User: A tyrosine sits among the helices of this site, beside an isoleucine. The target is a bacterial helix-turn-helix domain protein, and the binder is a nanobody, numbered sequentially along its chain.

Target: MTAPNEKDIRKKFGERLRYLRGIYKLSQEDLAHLCDLDRSYIGGVERGERNVSLLNIKKIADALSISPREFFDE

Starting nanobody: QVQLVESGGGLVQAGGSLRLSCAASGRTSDLFLMGWFRQAQGKEREFVATIRLPDGYTYYTNSVKGRFTISRDDATNTVYLQMNSLKPEDTAIYYCAAGEPRPGRSPYSESYYAYWGQGTQVTVSS

In silico complex, binder last:
Amino acid sequence: MTAPNEKDIRKKFGERLRYLRGIYKLSQEDLAHLCDLDRSYIGGVERGERNVSLLNIKKIADALSISPREFFDE
Amino acid sequence: QVQLVESGGGLVQAGGSLRLSCAASGRTSDLFLMGWFRQAQGKEREFVATIRLPDGYTYYTNSVKGRFTISRDDATNTVYLQMNSLKPEDTAIYYCAAGEPRPGRSPYSESYYAYWGQGTQVTVSS
């Protein structure tokens, strides 16, 4: 069972990732290709269903050419 | 094609302020980043600041944070660099730069930017 704070954190990250992907006009599959990750993994992260790893946060940030900090900016 | 025209450079005493402007014209609808690099005599050109046009997110090099502010006017395709608390070390030719979306390239890197202005001189006297 996921604690409420953990689910909120995953949901917030996923919403932020979806937003950032959207400003680059990338599909989930496009982003997955850039990150060398599965599309289903990206989709799950965006829906808040996965606890994204530190290494995958870096892969995604690099693919988007952003600082990882942007995932946590409000 | 995109053309960039800088203005606002000049001579100012240390502690003073200048505002640089960069107007973009031509096929500007695909631009994603617009920003500023600078080159001091005898040194490599370095990143100063850039703004991400779709959402206004800004990037700054550490030495200018808190002193320089990049902003934009979407109606005129113009970006501004407000430079406050200027130091002699800020003396350089300032170049406007713009680029289209390039996932996988750093917004701090010159290689992101395909379009460049002619440069405007900023000289800060002690």

How do they meet?

Advisor: That tyrosine is target Y24, and binder F32 in CDR1 rests against it and I23. CDR2 reaches target Y19, I23, E70 and D73, while CDR3 meets Y24, A63 and S65. These structures, like every gain, loss or tie we discuss, are computational estimates rather than measurements.

User: Is E110->P in the binder's CDR3 an upgrade?

Advisor: No, more of a predicted sidegrade. Neither glutamate nor proline holds a contact with the target, so the starting design remains the parent sequence.

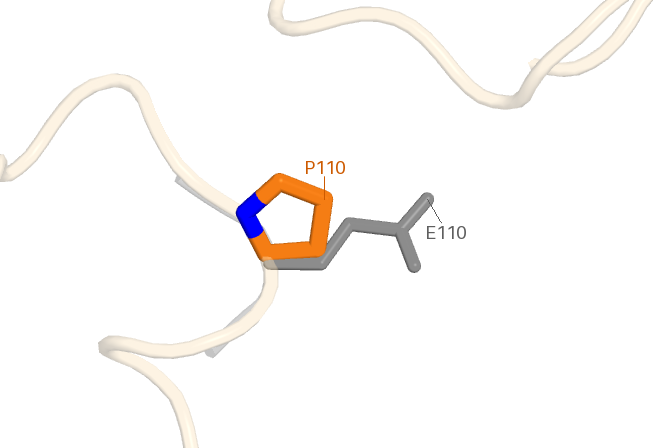
E110->P, with no target residue near enough to draw; close-ups show old side chains in gray, new ones in orange and target residues in blue. Dashes in these pictures mark polar contacts in a single prediction; some don't hold up in repeat predictions, and the text doesn't count them.

User: Any binding penalty from Y59->W in CDR2?

Advisor: None is predicted, and no bonus either. Tyrosine's hydrogen bond to target E70 gives way to a glancing touch, so that bond seems dispensable. Y59 stays for now.

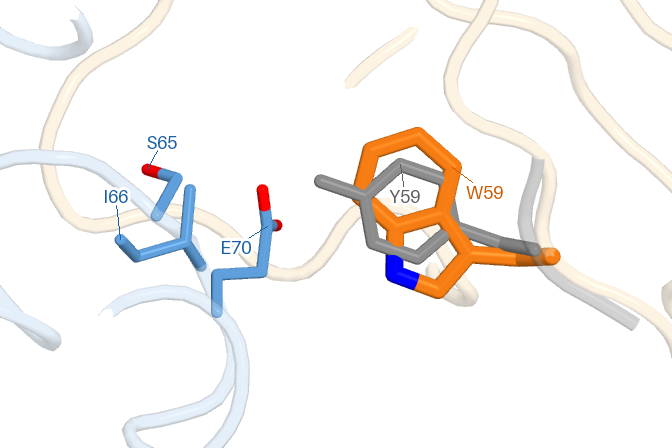
Y59->W with target S65, I66 and E70.

User: Does S106->R in CDR3 reduce affinity?

Advisor: No, predicted affinity stays about the same. Serine only brushes target S65, while arginine forms a salt bridge with target D62. Water may compete for those charges, leaving too little gain to keep the mutation.

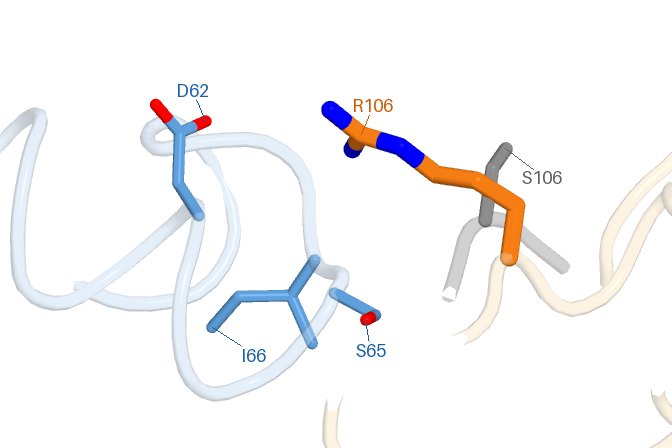
S106->R with target D62, S65 and I66.

User: Is D55->K in CDR2 an upgrade?

Advisor: No, a predicted downgrade. Aspartate lies against target Y19 and hydrogen-bonds to it, whereas the lysine variant cannot be placed reliably. A longer side chain of opposite charge may not suit that spot.

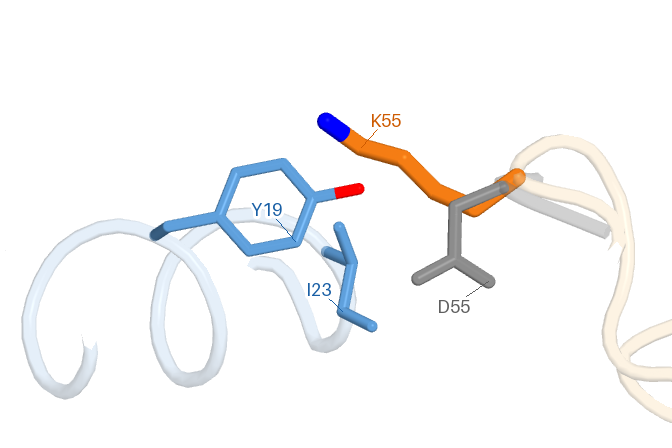
D55->K laid onto the parent's pose, with target Y19 and I23.

User: Any penalty from combining Y59->A, P101->L and R105->G?

Advisor: None; it's a predicted bonus, and this variant becomes the parent sequence. In CDR3, L101 lies against target Y24 and K25, where proline had no lasting contact. G105 keeps the hydrogen bond to target S65, which needs only backbone, while A59 gives up the bond to E70.

Elsewhere, binder R52 gains a hydrogen bond to Y24, and D55 settles against I23. The binder's Y57 loses its bond to D73, P103 leaves Y24, and G104 loses its backbone bond to A63. Leucine's greasy contact is a plausible contributor, but the mutations share the credit.

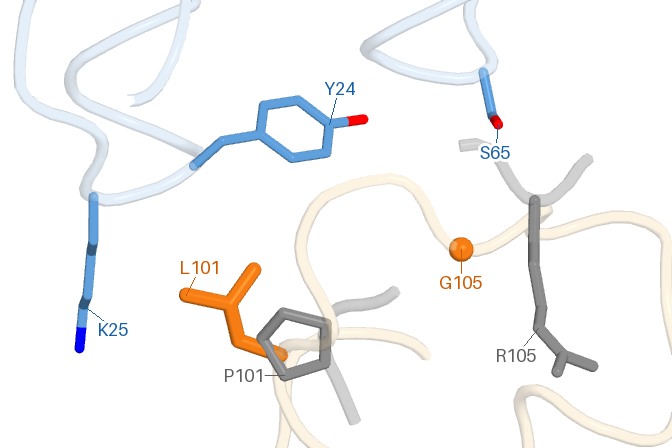
P101->L and R105->G with target Y24, K25 and S65.

User: Does L101->W reduce affinity?

Advisor: Yes, the prediction is that it does, so leucine stays. Leucine's fit against target Y24 and K25 gives way to an uncertain binding arrangement. Tryptophan is also hydrophobic, but perhaps too bulky.

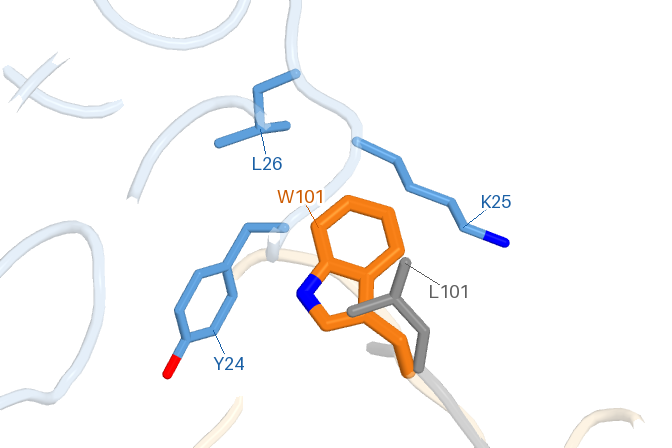
L101->W laid onto the parent's pose, with target Y24, K25 and L26.

User: Are R52->F, P54->Y and S106->N together an upgrade?

Advisor: No, a large predicted downgrade, with no dependable model of the complex. In the parent, R52 in CDR2 lies against target I23 and Y24, hydrogen-bonds to Y24 and forms a salt bridge with E70. P54 and S106 only graze I23 and S65, respectively. Losing arginine is the likeliest cause, though this variant doesn't isolate it.

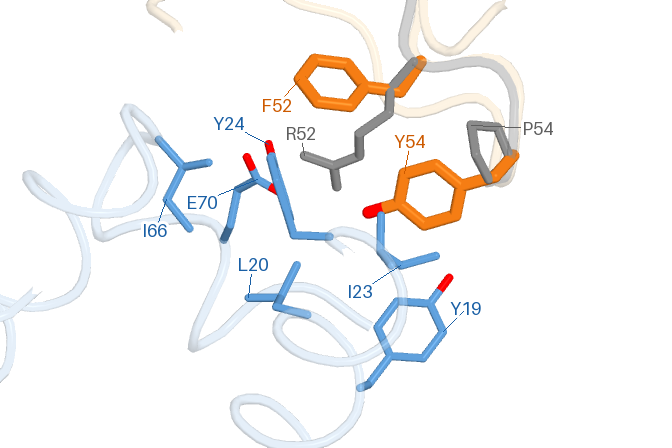
R52->F and P54->Y laid onto the parent's pose, with target Y19, I23, Y24 and E70.

User: Any penalty from L101->G, P103->V and S106->T in CDR3?

Advisor: Yes, a predicted penalty, and the binder's placement becomes doubtful. Glycine removes the side chain covering target Y24 and K25, and valine replaces the proline resting on L26. Either could matter, and threonine cannot be cleared.

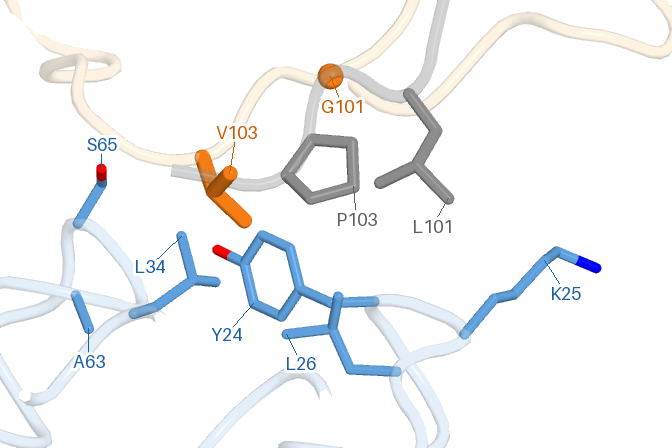
L101->G and P103->V with target Y24, K25 and L26.

User: Does R52->S alone reduce affinity?

Advisor: Yes, predicted affinity falls sharply, and no convincing pose emerges. Serine lacks the length and charge to link target Y24 and E70. Arginine's contacts apparently outweigh any repulsion from the nearby target R16.

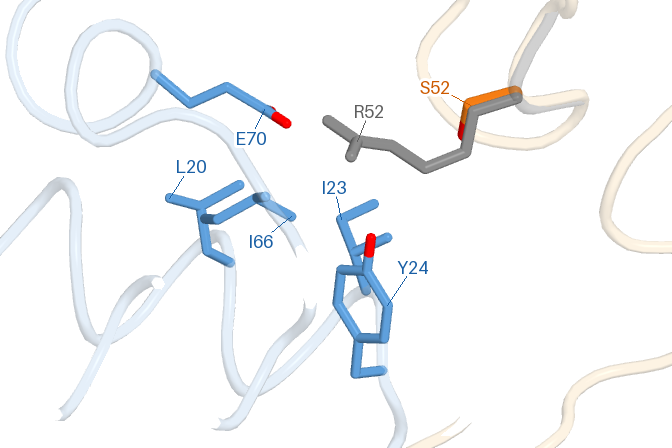
R52->S laid onto the parent's pose, with target I23, Y24 and E70.

User: Is going back with L101->P an upgrade?

Advisor: No, a predicted downgrade. Contact with target Y24 and K25 disappears at this position, as do binder R52's bond to Y24 and D55's contact with I23. Binder P103 returns to Y24 and G104 to A63, without making up the loss. This isolates leucine's contribution and suggests it also helps seat CDR2.

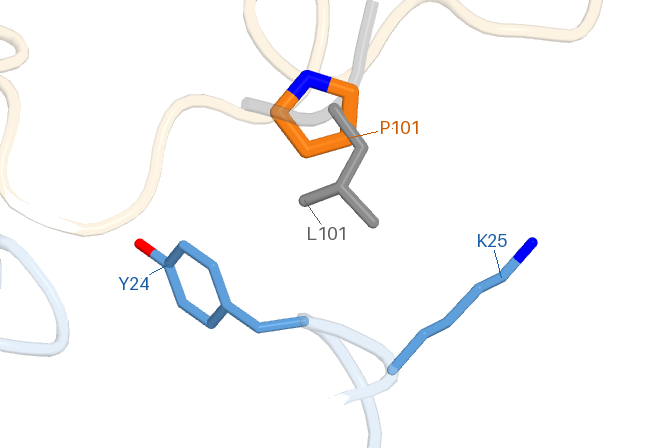
L101->P with target Y24 and K25.

User: Any penalty from R102->I next door?

Advisor: None is expected, nor any bonus. Neither side chain engages the target consistently, which may be why swapping charge for grease matters so little. The parent sequence stands.

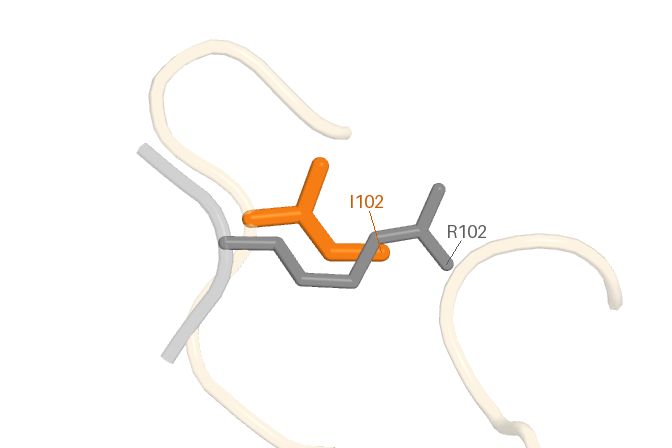
R102->I, with no target residue near enough to draw.

User: Do F32->H, S106->D and P107->L together reduce affinity?

Advisor: Yes, heavily in the prediction, and the pose is unresolved. Histidine puts a more polar ring where phenylalanine covers target I23 and Y24. The two CDR3 residues only skim target S65, but changing them could disturb the loop, so the blame can't be assigned.

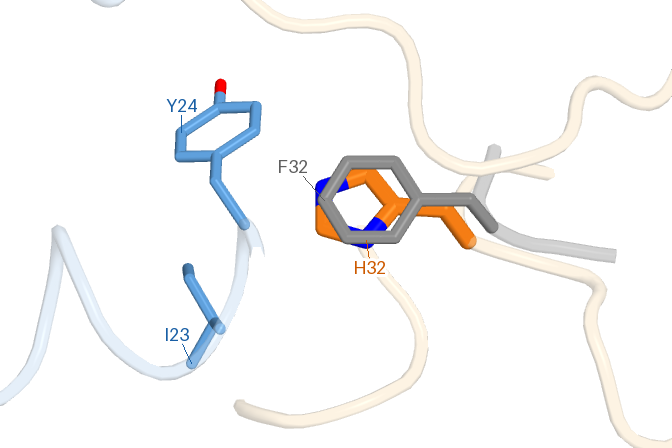
F32->H with target I23 and Y24.

User: Is Y57->H in CDR2 an upgrade?

Advisor: Yes, a predicted upgrade, and it joins the parent sequence. Both rings lie against target E70, so the contacts don't explain the gain. The smaller ring may simply fit better.

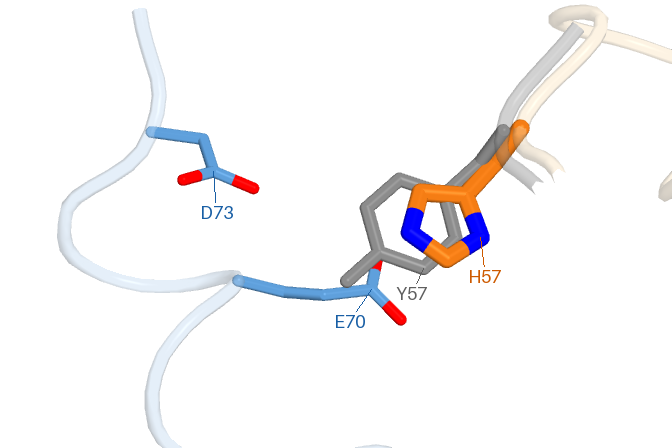
Y57->H with target E70 and D73.

User: Any penalty from D30->S, H57->Y and G105->R together?

Advisor: Yes, a predicted penalty, so none is kept. Position 30 in CDR1 stays clear of the target, and position 105 keeps its backbone bond to S65. Tyrosine still meets target E70 and even adds a hydrogen bond to D73. The loss agrees with a preference for histidine, though the other mutations may contribute.

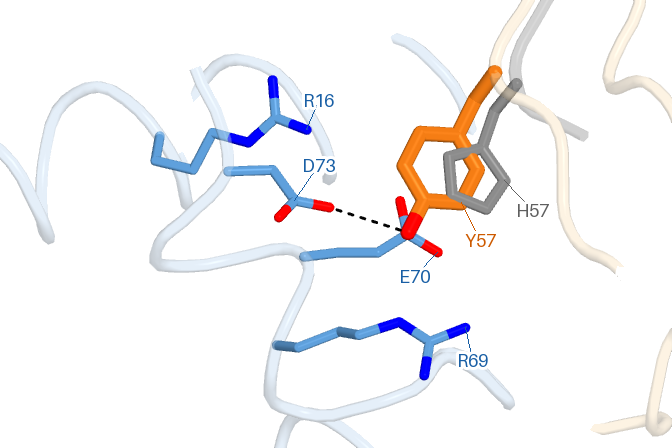
H57->Y with target R16, R69, E70 and D73.

User: Does D55->L reduce affinity?

Advisor: Yes, the computed drop is steep, and the docking becomes unreliable. Aspartate now rests against target I23, seemingly a good neighbour for leucine. Since lysine also fares badly, aspartate's charge or its effect on loop shape may be what matters.

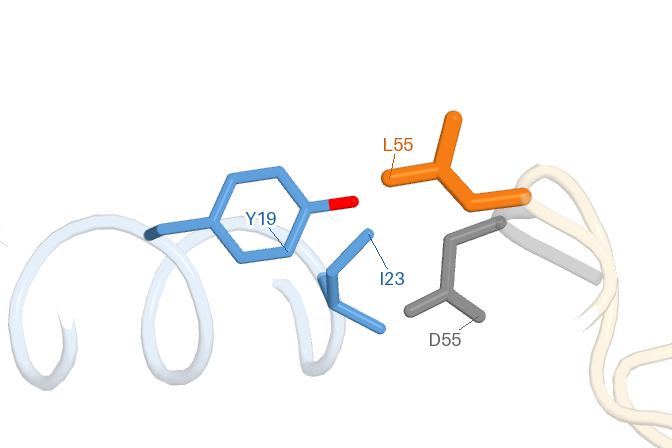
D55->L laid onto the parent's pose, with target Y19 and I23.

User: Is R52->V an upgrade?

Advisor: No, a large predicted downgrade, again without a trustworthy pose. Valine can supply neither the hydrogen bond to target Y24 nor the salt bridge to E70. That shortcoming is common to all the replacements here, and probably explains their losses.

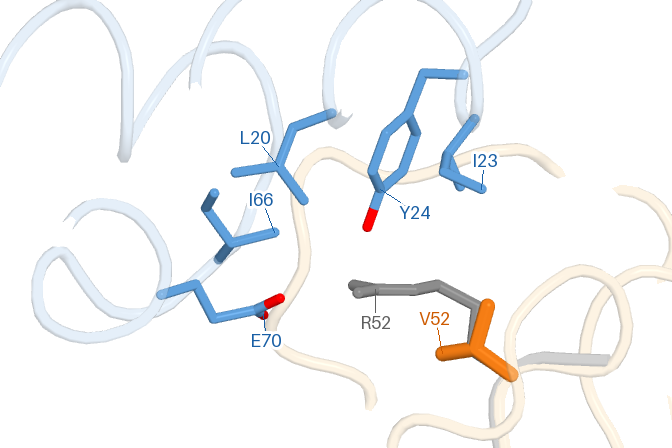
R52->V laid onto the parent's pose, with target I23, Y24 and E70.

User: Any penalty from A59->W?

Advisor: None; it's a predicted bonus, and W59 enters the parent sequence. Alanine makes no lasting contact, and tryptophan only grazes target Y24 and E70. However, binder R52 and P54 now press against I23, and H57 gains a hydrogen bond to E70, so the ring may brace its neighbours. Its earlier tie was against tyrosine, in a different background.

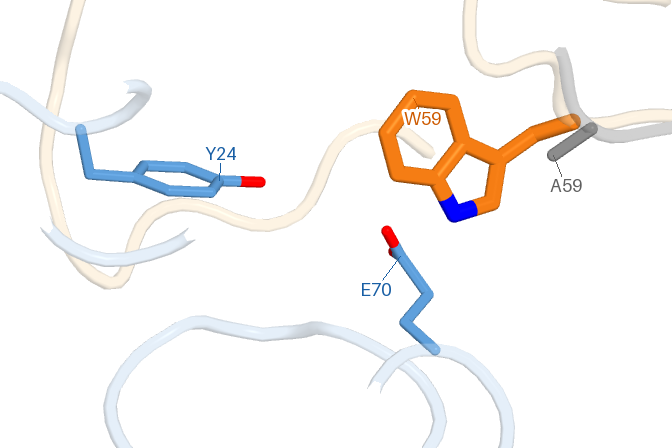
A59->W with target Y24 and E70.

User: Does H57->R reduce affinity?

Advisor: Yes, it greatly reduces predicted affinity. Arginine still lies against target E70 and trades histidine's hydrogen bond for salt bridges to E70 and D73. Binder G104 regains its backbone bond to A63, while P54 comes off I23. These contacts don't account for so large a loss, though tyrosine's showing also suggests a compact residue fits better.

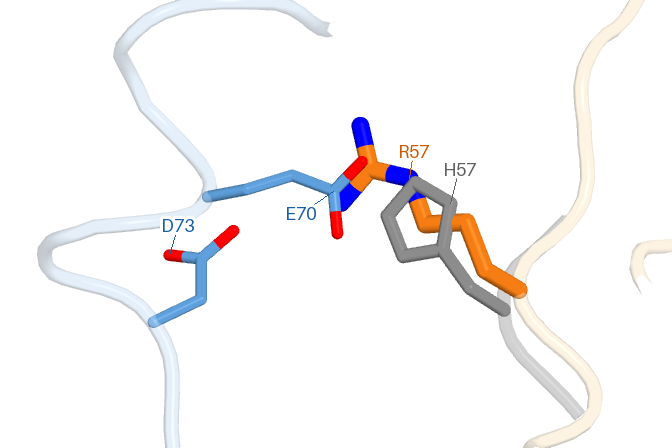
H57->R with target E70 and D73.

User: Is P103->G in CDR3 an upgrade?

Advisor: No, a large predicted downgrade, leaving the binder's position uncertain. Proline rests on target L26 and restrains the backbone. Glycine offers neither that hydrophobic surface nor that stiffness, and either loss could be responsible.

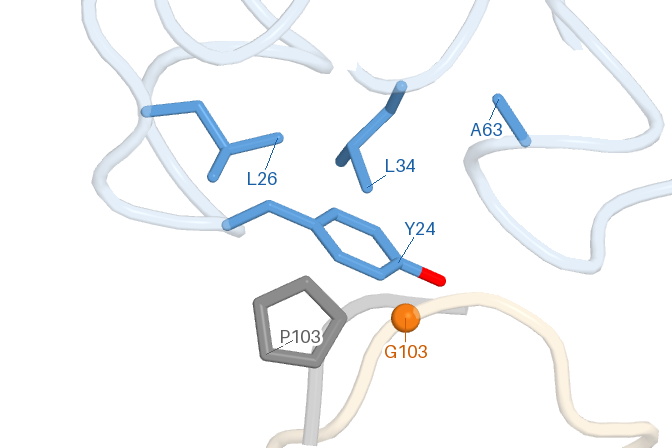
P103->G with target Y24, L26, L34 and A63.

User: Which design comes out best overall?

Advisor: The one carrying Y57->H, Y59->W, P101->L and R105->G. It is predicted to bind far better than the start, with a confidently modelled interface.

Final nanobody: QVQLVESGGGLVQAGGSLRLSCAASGRTSDLFLMGWFRQAQGKEREFVATIRLPDGHTWYTNSVKGRFTISRDDATNTVYLQMNSLKPEDTAIYYCAAGELRPGGSPYSESYYAYWGQGTQVTVSS

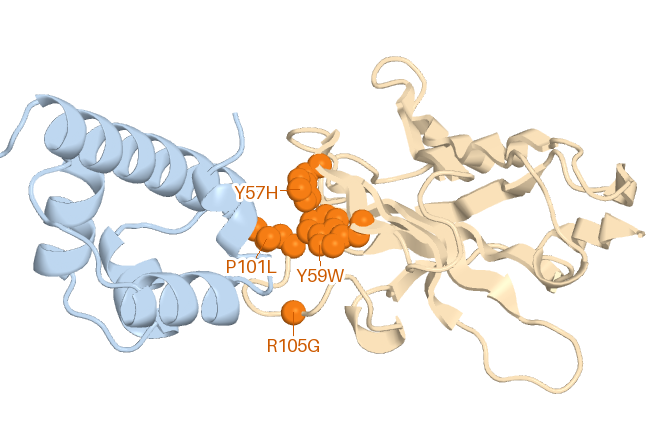
The final complex, with the target pale blue, the binder pale orange and side chains that differ from the start as orange spheres.

User: What does this target want from a binder?

Advisor: The predictions favor hydrophobic cover for target I23 through L26, with polar partners for Y24 and E70. On the binder, that means arginine at 52 linking Y24 to E70, a medium-sized leucine at 101 against Y24 and K25, and proline at 103 on L26. Aspartate suits 55, a compact histidine suits 57, and tryptophan beats alanine at 59. F32 also covers I23 and Y24, though it is never changed alone, and the backbone at 104 and 105 holds target S65.

They argue against replacing R52, putting lysine or leucine at 55, tryptophan or proline at 101, or glycine at 103. Extra salt bridges are no sure gain either: the one from 106 brings no predicted benefit, and those from 57 come with a large predicted loss.